Mutating a minibinder against an ArsR family regulator

The target is an ArsR family transcriptional regulator from Thermoprotei.

Target sequence: MTSNIKKDFIERVLSSPGRYRVLKYLLINGGGNINKISRELDLSYSLVKKYLEEMISVGIVEEIRLGRTRYFTPVWTDPRLRILKELIDSEREE

Starting binder sequence: DEEEEYYDELFEEVTSAVRILARFILEESGNPDGKKKKRIKRKVDKLMERAKEIVREEYRQHQQQQ

A model of the two together, with the target as the first chain:
Amino acid sequence: MTSNIKKDFIERVLSSPGRYRVLKYLLINGGGNINKISRELDLSYSLVKKYLEEMISVGIVEEIRLGRTRYFTPVWTDPRLRILKELIDSEREE
Amino acid sequence: DEEEEYYDELFEEVTSAVRILARFILEESGNPDGKKKKRIKRKVDKLMERAKEIVREEYRQHQQQQ
Repeated sequence: MTSNIKKDFIERVLSSPGRYRVLKYLLINGGGNINKISRELDLSYSLVKKYLEEMISVGIVEEIRLGRTRYFTPVWTDPRLRILKELIDSEREE
Repeated sequence: DEEEEYYDELFEEVTSAVRILARFILEESGNPDGKKKKRIKRKVDKLMERAKEIVREEYRQHQQQQ
């Protein structure tokens, strides 16, 4: 069970530029809803929804319902996210 | 041995993800100069060492749950 989760991580999170952009958005902004992510990244609602659901399936994103809004946040205790955020943050400081 | 294998696999996953992320960052820059490429390479190398520490901590926590 454990090794399958690891293989799925890269495929679900980093296999395409669109997935990278959604991940980066979440790590920079601390979360978001599908409509805002879709507009800001110029990606369709359905594509963003698909990517977020994939990230939930590998355990790095969780969904919180705030009234009618589906809000998606990184699972900050995940060691993979902690390291990836360090790289993203260091490049933003440039 | 199974626990050692878990640690090795987690480390490989994290380091692979860092390398892929670095490529996306460079590709997003369009035409990065050699100075930026060297800087990102150094940051990746530092993160590989930090990945060892973080994966070891995760391994230790995994052991305590068992």

All structures and binding effects described here are computed predictions, and none is an experimental measurement.

Round 1. The starting binder is the first incumbent, the design to beat. What does I25K do in its first helix?

Prediction: The mutation is strongly deleterious. Binder Ile25 lies against target Tyr20, Leu87 and Glu91, whereas the lysine variant cannot be placed reliably. Burying a charge beside the tyrosine and leucine probably costs more than pairing with the glutamate could repay.

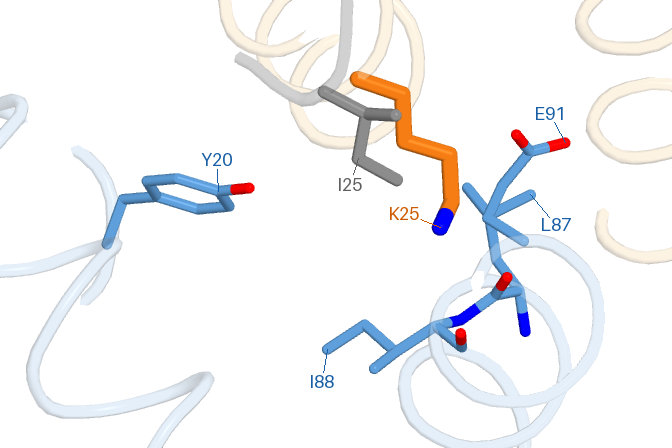
I25K overlaid on the incumbent's pose, with the old side chain gray, the new one orange and target Tyr20, Leu87, Ile88 and Glu91 blue. In every panel, a dashed line is a polar contact in that particular model; the text follows the consensus of the predictions, so the two can differ.

Round 2. How does R50Y, in the second helix, compare?

Prediction: It ranks far worse. Binder Arg50 forms a salt bridge with target Glu86, which tyrosine only grazes, and binder Lys43 loses its hydrogen bond to the backbone of target Ser90. An uncharged ring seems a poor substitute for the charge pair.

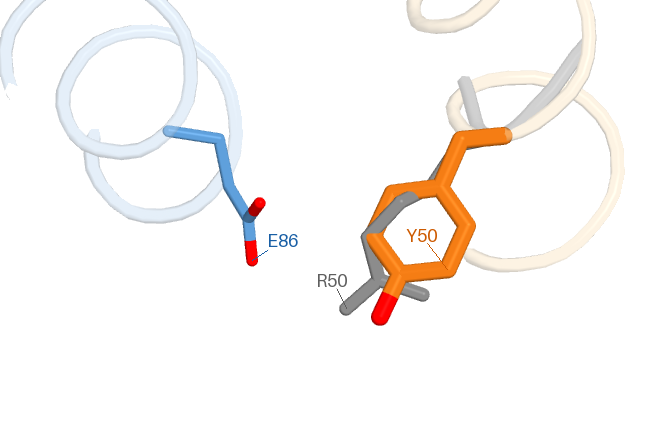
R50Y beside target Glu86.

Round 3. What follows from F24H together with Q63E?

Prediction: The pair is neutral, and the incumbent stays. Binder Phe24 rests on target Leu14, Ser16, Pro17 and Tyr20. Histidine trades the Leu14 packing for a hydrogen bond to that residue's backbone and keeps the rest, suggesting that another flat ring can serve. Binder position 63 has no lasting target contact in either form.

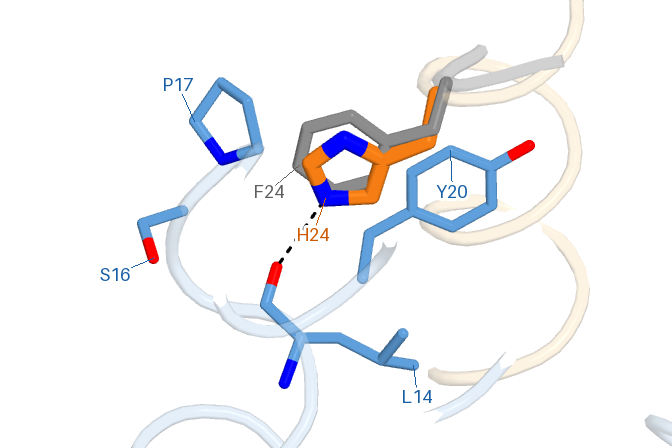
F24H among target Leu14, Ser16, Pro17 and Tyr20.

Round 4. What is the effect of R39H in the second helix?

Prediction: The effect is strongly negative. Binder Arg39 makes a salt bridge with target Glu91 and lies along Glu94; histidine merely brushes Glu94. Binder Lys43 also loses its hydrogen bond to the target Ser90 backbone. Shorter and mostly uncharged, histidine is probably ill suited to this acidic patch.

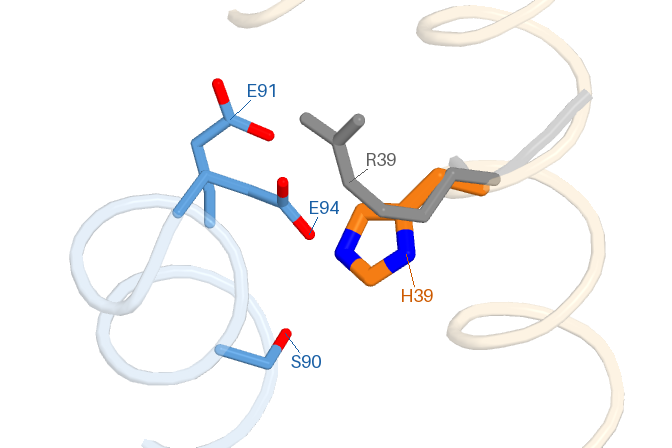
R39H near target Ser90, Glu91 and Glu94.

Round 5. How does K36G, about a turn earlier in that helix, fare?

Prediction: It ranks much worse. Binder Lys36 hardly reaches target Glu91, so direct contact explains little. With glycine the pose shifts: binder Glu13 and Val14 lose their packing against target Arg80, binder Leu21 leaves target Leu84, and binder Glu28 approaches the like-charged target Glu91. Glycine's flexibility may unsettle the helix and thus the wider interface.

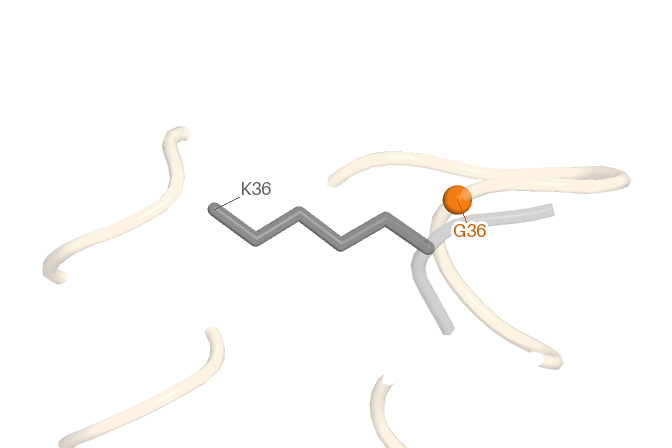
K36G, with the old binder overlaid on the new pose and no target residue near enough to draw.

Round 6. What happens when I25W is combined with K36H?

Prediction: Binding is expected to weaken greatly. The snug fit of binder Ile25 against target Tyr20, Leu87 and Glu91 gives way to an uncertain complex. Tryptophan may be too bulky there, though replacing binder Lys36, at the edge of the interface, could also contribute.

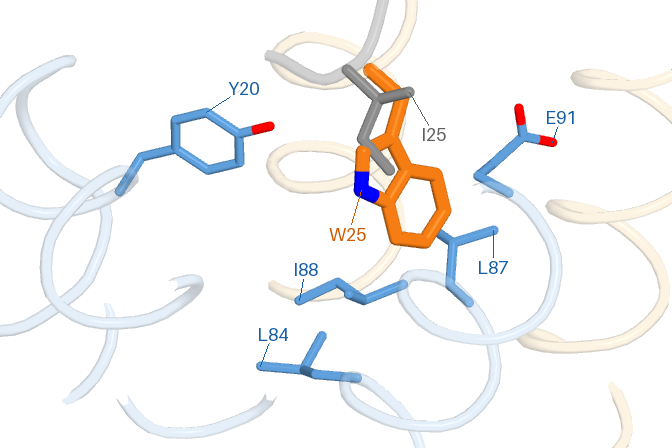
I25W overlaid on the incumbent's pose, with target Tyr20, Leu84, Leu87, Ile88 and Glu91.

Round 7. Where do E9G and F24Q, both in the first helix, leave the design?

Prediction: It ranks far worse. Binder Glu9 normally meets target Lys6, and binder Phe24 covers the patch around target Pro17, but this variant has no dependable placement. Losing the ring, loosening the helix with glycine, or both could be responsible.

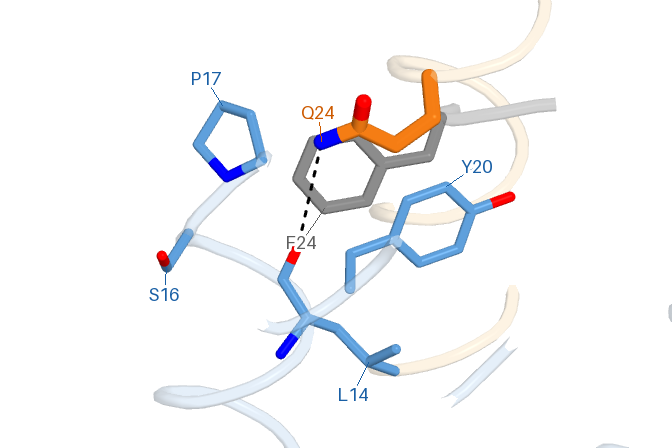
F24Q facing target Leu14, Ser16, Pro17 and Tyr20.

Round 8. What does L47K do in the middle of the second helix?

Prediction: It is highly deleterious. Binder Leu47 nestles among target Ile83, Glu86 and Leu87, and with lysine no convincing complex emerges. As at binder position 25, a nearby glutamate apparently cannot compensate for placing a charge against hydrophobic side chains.

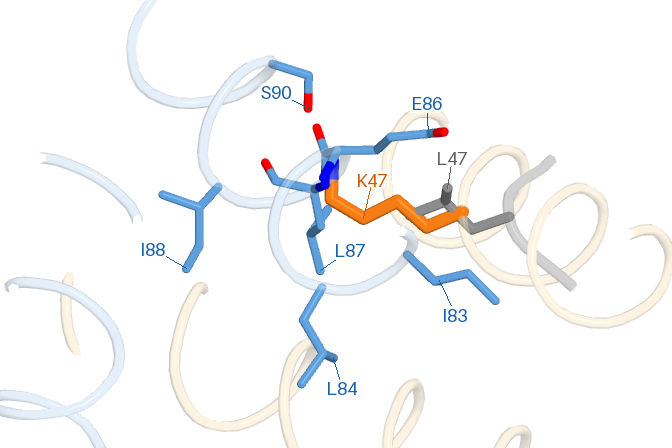
L47K overlaid on the incumbent's pose, with target residues including Ile83, Glu86 and Leu87.

Round 9. How does E13Q, in the first helix, compare?

Prediction: It is beneficial, and the variant becomes the incumbent. Binder Glu13 touched target Lys6 and Phe9 and formed a salt bridge with Arg80. Glutamine hydrogen-bonds to both Arg80 and the Lys6 backbone while resting against target Ile5 and Phe9. Binder Tyr6 and Leu10 also gain contact with target Ile5, and Leu10 with target Pro79. An amide can donate as well as accept hydrogen bonds, which may help settle the target's N-terminal loop against the binder.

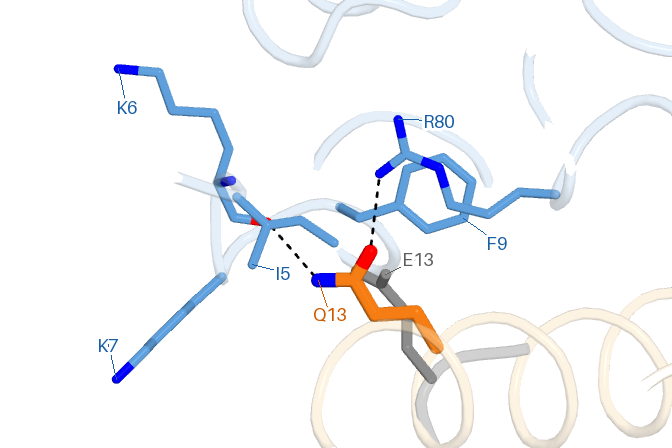
E13Q with target Ile5, Lys6, Lys7, Phe9 and Arg80.

Round 10. With Gln13 carried forward in the binder, what do V14W and E58L do?

Prediction: Their effect is strongly negative. Binder Val14 fits against target Arg80 and Ile83, while binder Glu58 touches target Pro79 and pairs with Arg82. The variant's binding mode is unresolved. Crowding by tryptophan and loss of the salt bridge are both plausible causes.

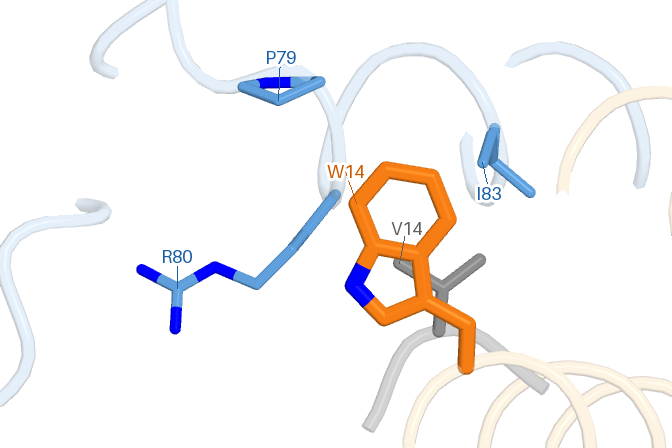
V14W beside target Pro79, Arg80 and Ile83.

Round 11. What is the outcome of F24D?

Prediction: Modelled binding weakens sharply. The binder's ring spanned target Leu14, Ser16, Pro17 and Tyr20, and aspartate yields no trustworthy arrangement. A small, charged group probably cannot cover this largely nonpolar surface. Together with the histidine and glutamine variants, this suggests a preference for an aromatic ring.

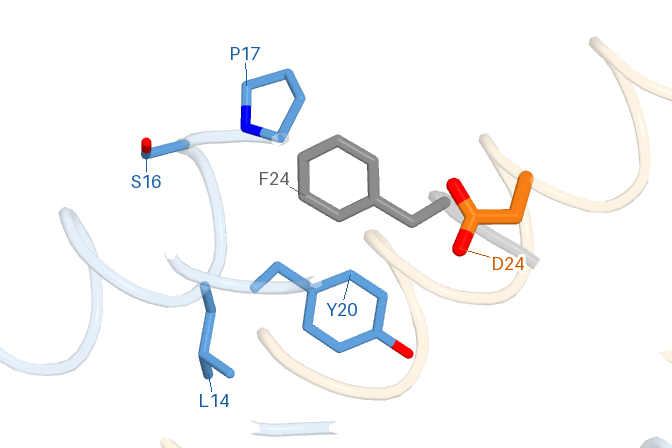
F24D opposite target Leu14, Ser16, Pro17 and Tyr20.

Round 12. How does I54Q, farther along the second helix, rank?

Prediction: It ranks worse. Binder Ile54 contacts target Pro79 and Ile83, whereas glutamine keeps only Pro79, and binder Tyr6 separates from target Thr2. A polar amide may be a poor match for this hydrophobic spot.

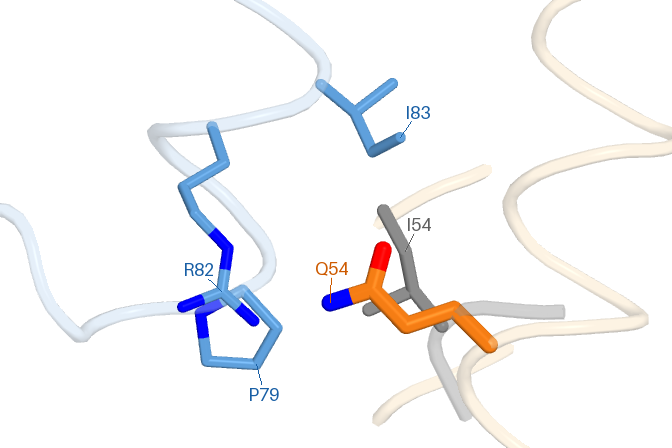
I54Q near target Pro79, Arg82 and Ile83.

Round 13. What comes of pairing E2D with I20M in the first helix?

Prediction: The result is neutral, and neither mutation is kept. Binder Ile20 touches target Ile10 and Leu14; methionine retains Leu14 alone. Aspartate gives up binder Glu2's faint contact with target Ser3, and binder Tyr6 leaves target Thr2. These contacts appear to allow some leeway.

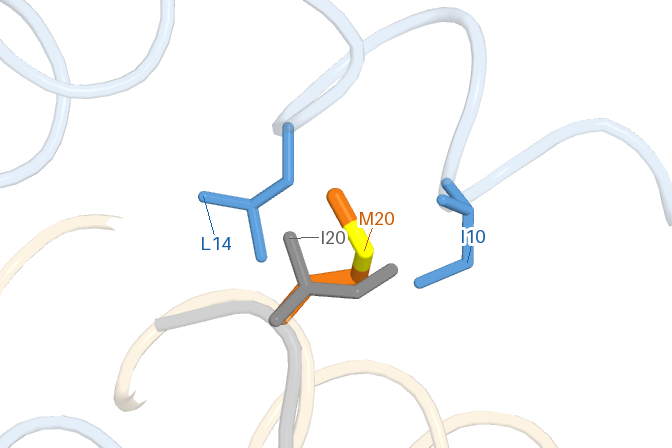
I20M alongside target Ile10 and Leu14.

Round 14. What does L47F do?

Prediction: It ranks about level with the incumbent, which stays. Like leucine, phenylalanine sits against target Ile83, Glu86 and Leu87. Binder Lys43 gains packing with target Glu91, while binder Phe24 and Ile25 lose target Leu14 and Leu87, respectively. The larger hydrophobic group seems to be accommodated without net gain.

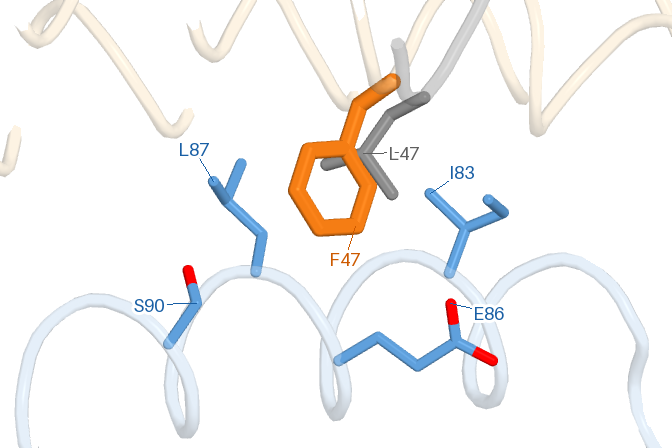
L47F among target Ile83, Glu86, Leu87 and Ser90.

Round 15. How does Y7W combined with L47M fare?

Prediction: The combination is strongly deleterious. Binder Met47 keeps target Leu87 but loses Ile83 and Glu86. Binder Tyr6, Ser16 and Ala17 also part from target Thr2, Ile10 and Leu84, respectively. Methionine may fill the site less well than leucine or phenylalanine. Neither residue at binder position 7 steadily touches the target, but an indirect effect of tryptophan remains possible.

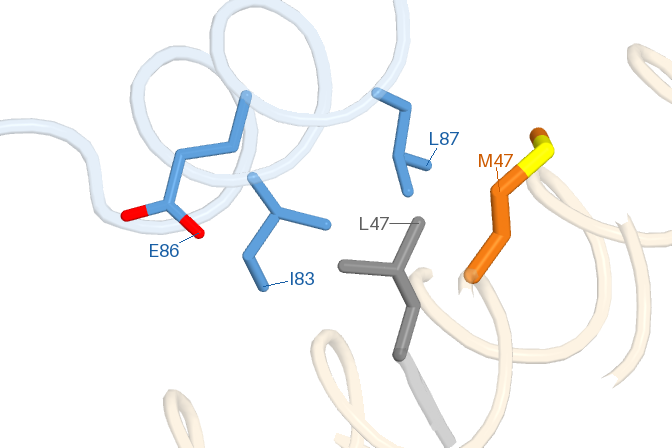
L47M next to target Ile83, Glu86 and Leu87.

Round 16. What follows from L21Y and R50H, one in each helix?

Prediction: The variant ranks far worse. Binder Leu21 is enclosed by target Tyr20, Leu84, Leu87 and Ile88, and binder Arg50 pairs with target Glu86. After mutation, the binder cannot be positioned with confidence. Tyrosine may overfill the hydrophobic site and histidine may forfeit the salt bridge, but their effects cannot be separated.

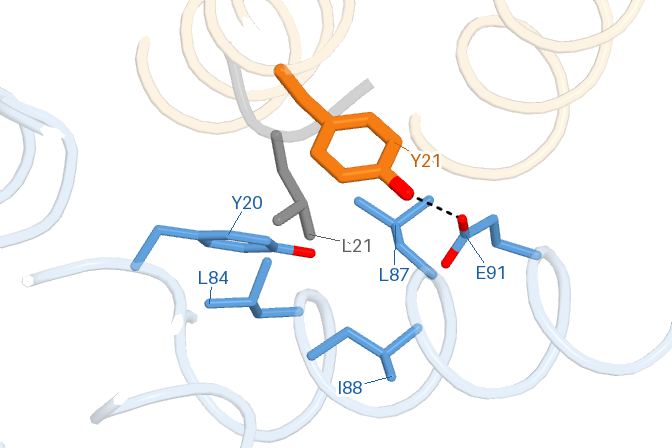
L21Y with target Tyr20, Leu84, Leu87, Ile88 and Glu91.

Round 17. What is the effect of E28L with K43I?

Prediction: Binding is expected to be much weaker. Binder Glu28 hydrogen-bonds to target Tyr20 and pairs with Lys24. Binder Lys43 lies along target Leu87, hydrogen-bonds to Ser90 and forms salt bridges with Glu91 and Glu94. Hydrocarbon side chains can make none of these polar links, which may explain why no reliable complex forms in the model.

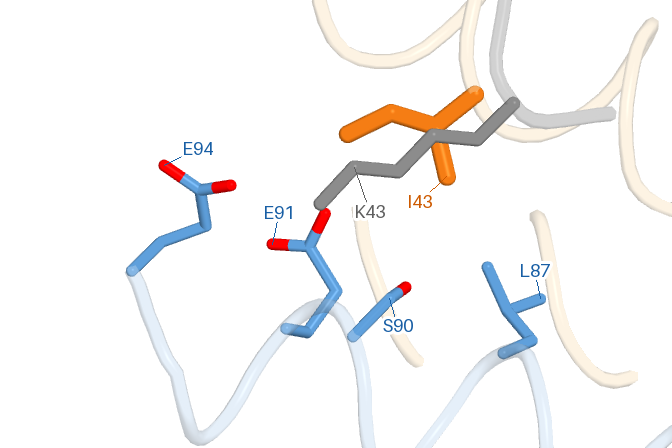
K43I overlaid on the incumbent's pose, with target Leu87, Ser90, Glu91 and Glu94.

Round 18. How do Q13L and V18Y, in the first helix, compare with the incumbent?

Prediction: Their joint effect is strongly negative. Leucine cannot reproduce binder Gln13's hydrogen bonds to target Arg80 and the Lys6 backbone. Binder Val18 only skims target Ile83, Leu84 and Leu87, but that need not mean a tyrosine fits. The variant's placement is uncertain, and either mutation could be the cause.

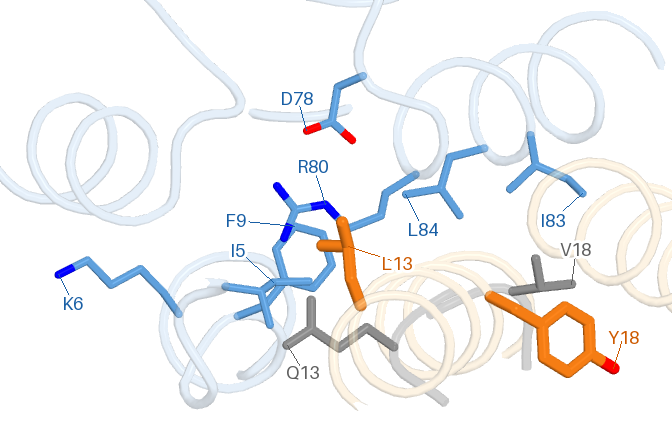
Q13L and V18Y overlaid on the incumbent's pose, with target residues including Lys6, Phe9, Arg80, Ile83 and Leu84.

Round 19. What do I40M and I54V do in the second helix?

Prediction: The pair is beneficial, and both are carried forward. Binder Met40 contacts target Glu91, as isoleucine did, and binder Val54 keeps target Pro79 while losing Ile83. Binder Ile25 gains contact with target Tyr20, but binder Arg39 loses its salt bridge to target Glu91, and binder Lys43 a hydrogen bond to target Ser90. These contacts do not readily explain the gain, and neither mutation can be credited alone. Since Val54 and Gln54 both lose Ile83, polarity is a likelier reason for glutamine's poorer showing.

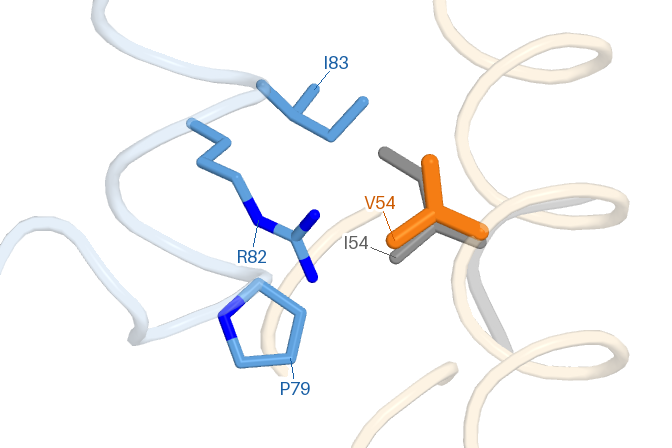
I54V beside target Pro79, Arg82 and Ile83.

The best design overall carries E13Q, I40M and I54V. It ranks far better than the start and has a confidently predicted interface.

Final binder sequence: DEEEEYYDELFEQVTSAVRILARFILEESGNPDGKKKKRMKRKVDKLMERAKEVVREEYRQHQQQQ

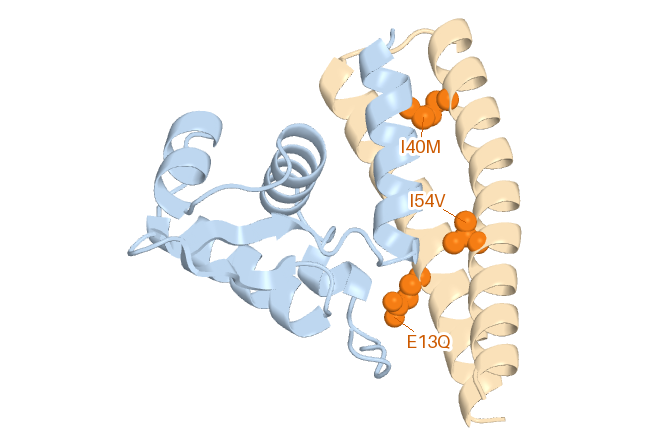
The final complex, with the target pale blue, the binder pale orange and the side chains changed by E13Q, I40M and I54V as orange spheres.

What does this target want from a binder? The predictions favor a closely fitted hydrophobic center, with binder Val14, Leu21, Ile25 and Leu47 covering target Tyr20, Ile83, Leu84, Leu87 and Ile88. Binder position 47 also accepts phenylalanine. Position 24 appears to need a ring, phenylalanine or histidine, over target Pro17 and Tyr20, and position 54 suits a branched nonpolar residue against target Pro79. Valine there is favored in combination with methionine at position 40.

Around that center, the predictions favor specific polar partners. Binder Gln13, the only individually demonstrated gain in ranking, links target Arg80 with the Lys6 backbone. Binder Arg39, Lys43 and Arg50 offer long, positive side chains to target Glu86, Glu91 and Glu94, while binder Glu28 and Glu58 complement target Lys24 and Arg82.

The predictions disfavor lysine at binder positions 25 and 47, aspartate at 24, glutamine at 54, glycine at 36 and rings in place of the arginines at 39 and 50. Large aromatics at 14, 18, 21 and 25, and hydrophobic replacements at 13, 28, 43 and 58, also look unfavorable, although that evidence comes only from paired mutations.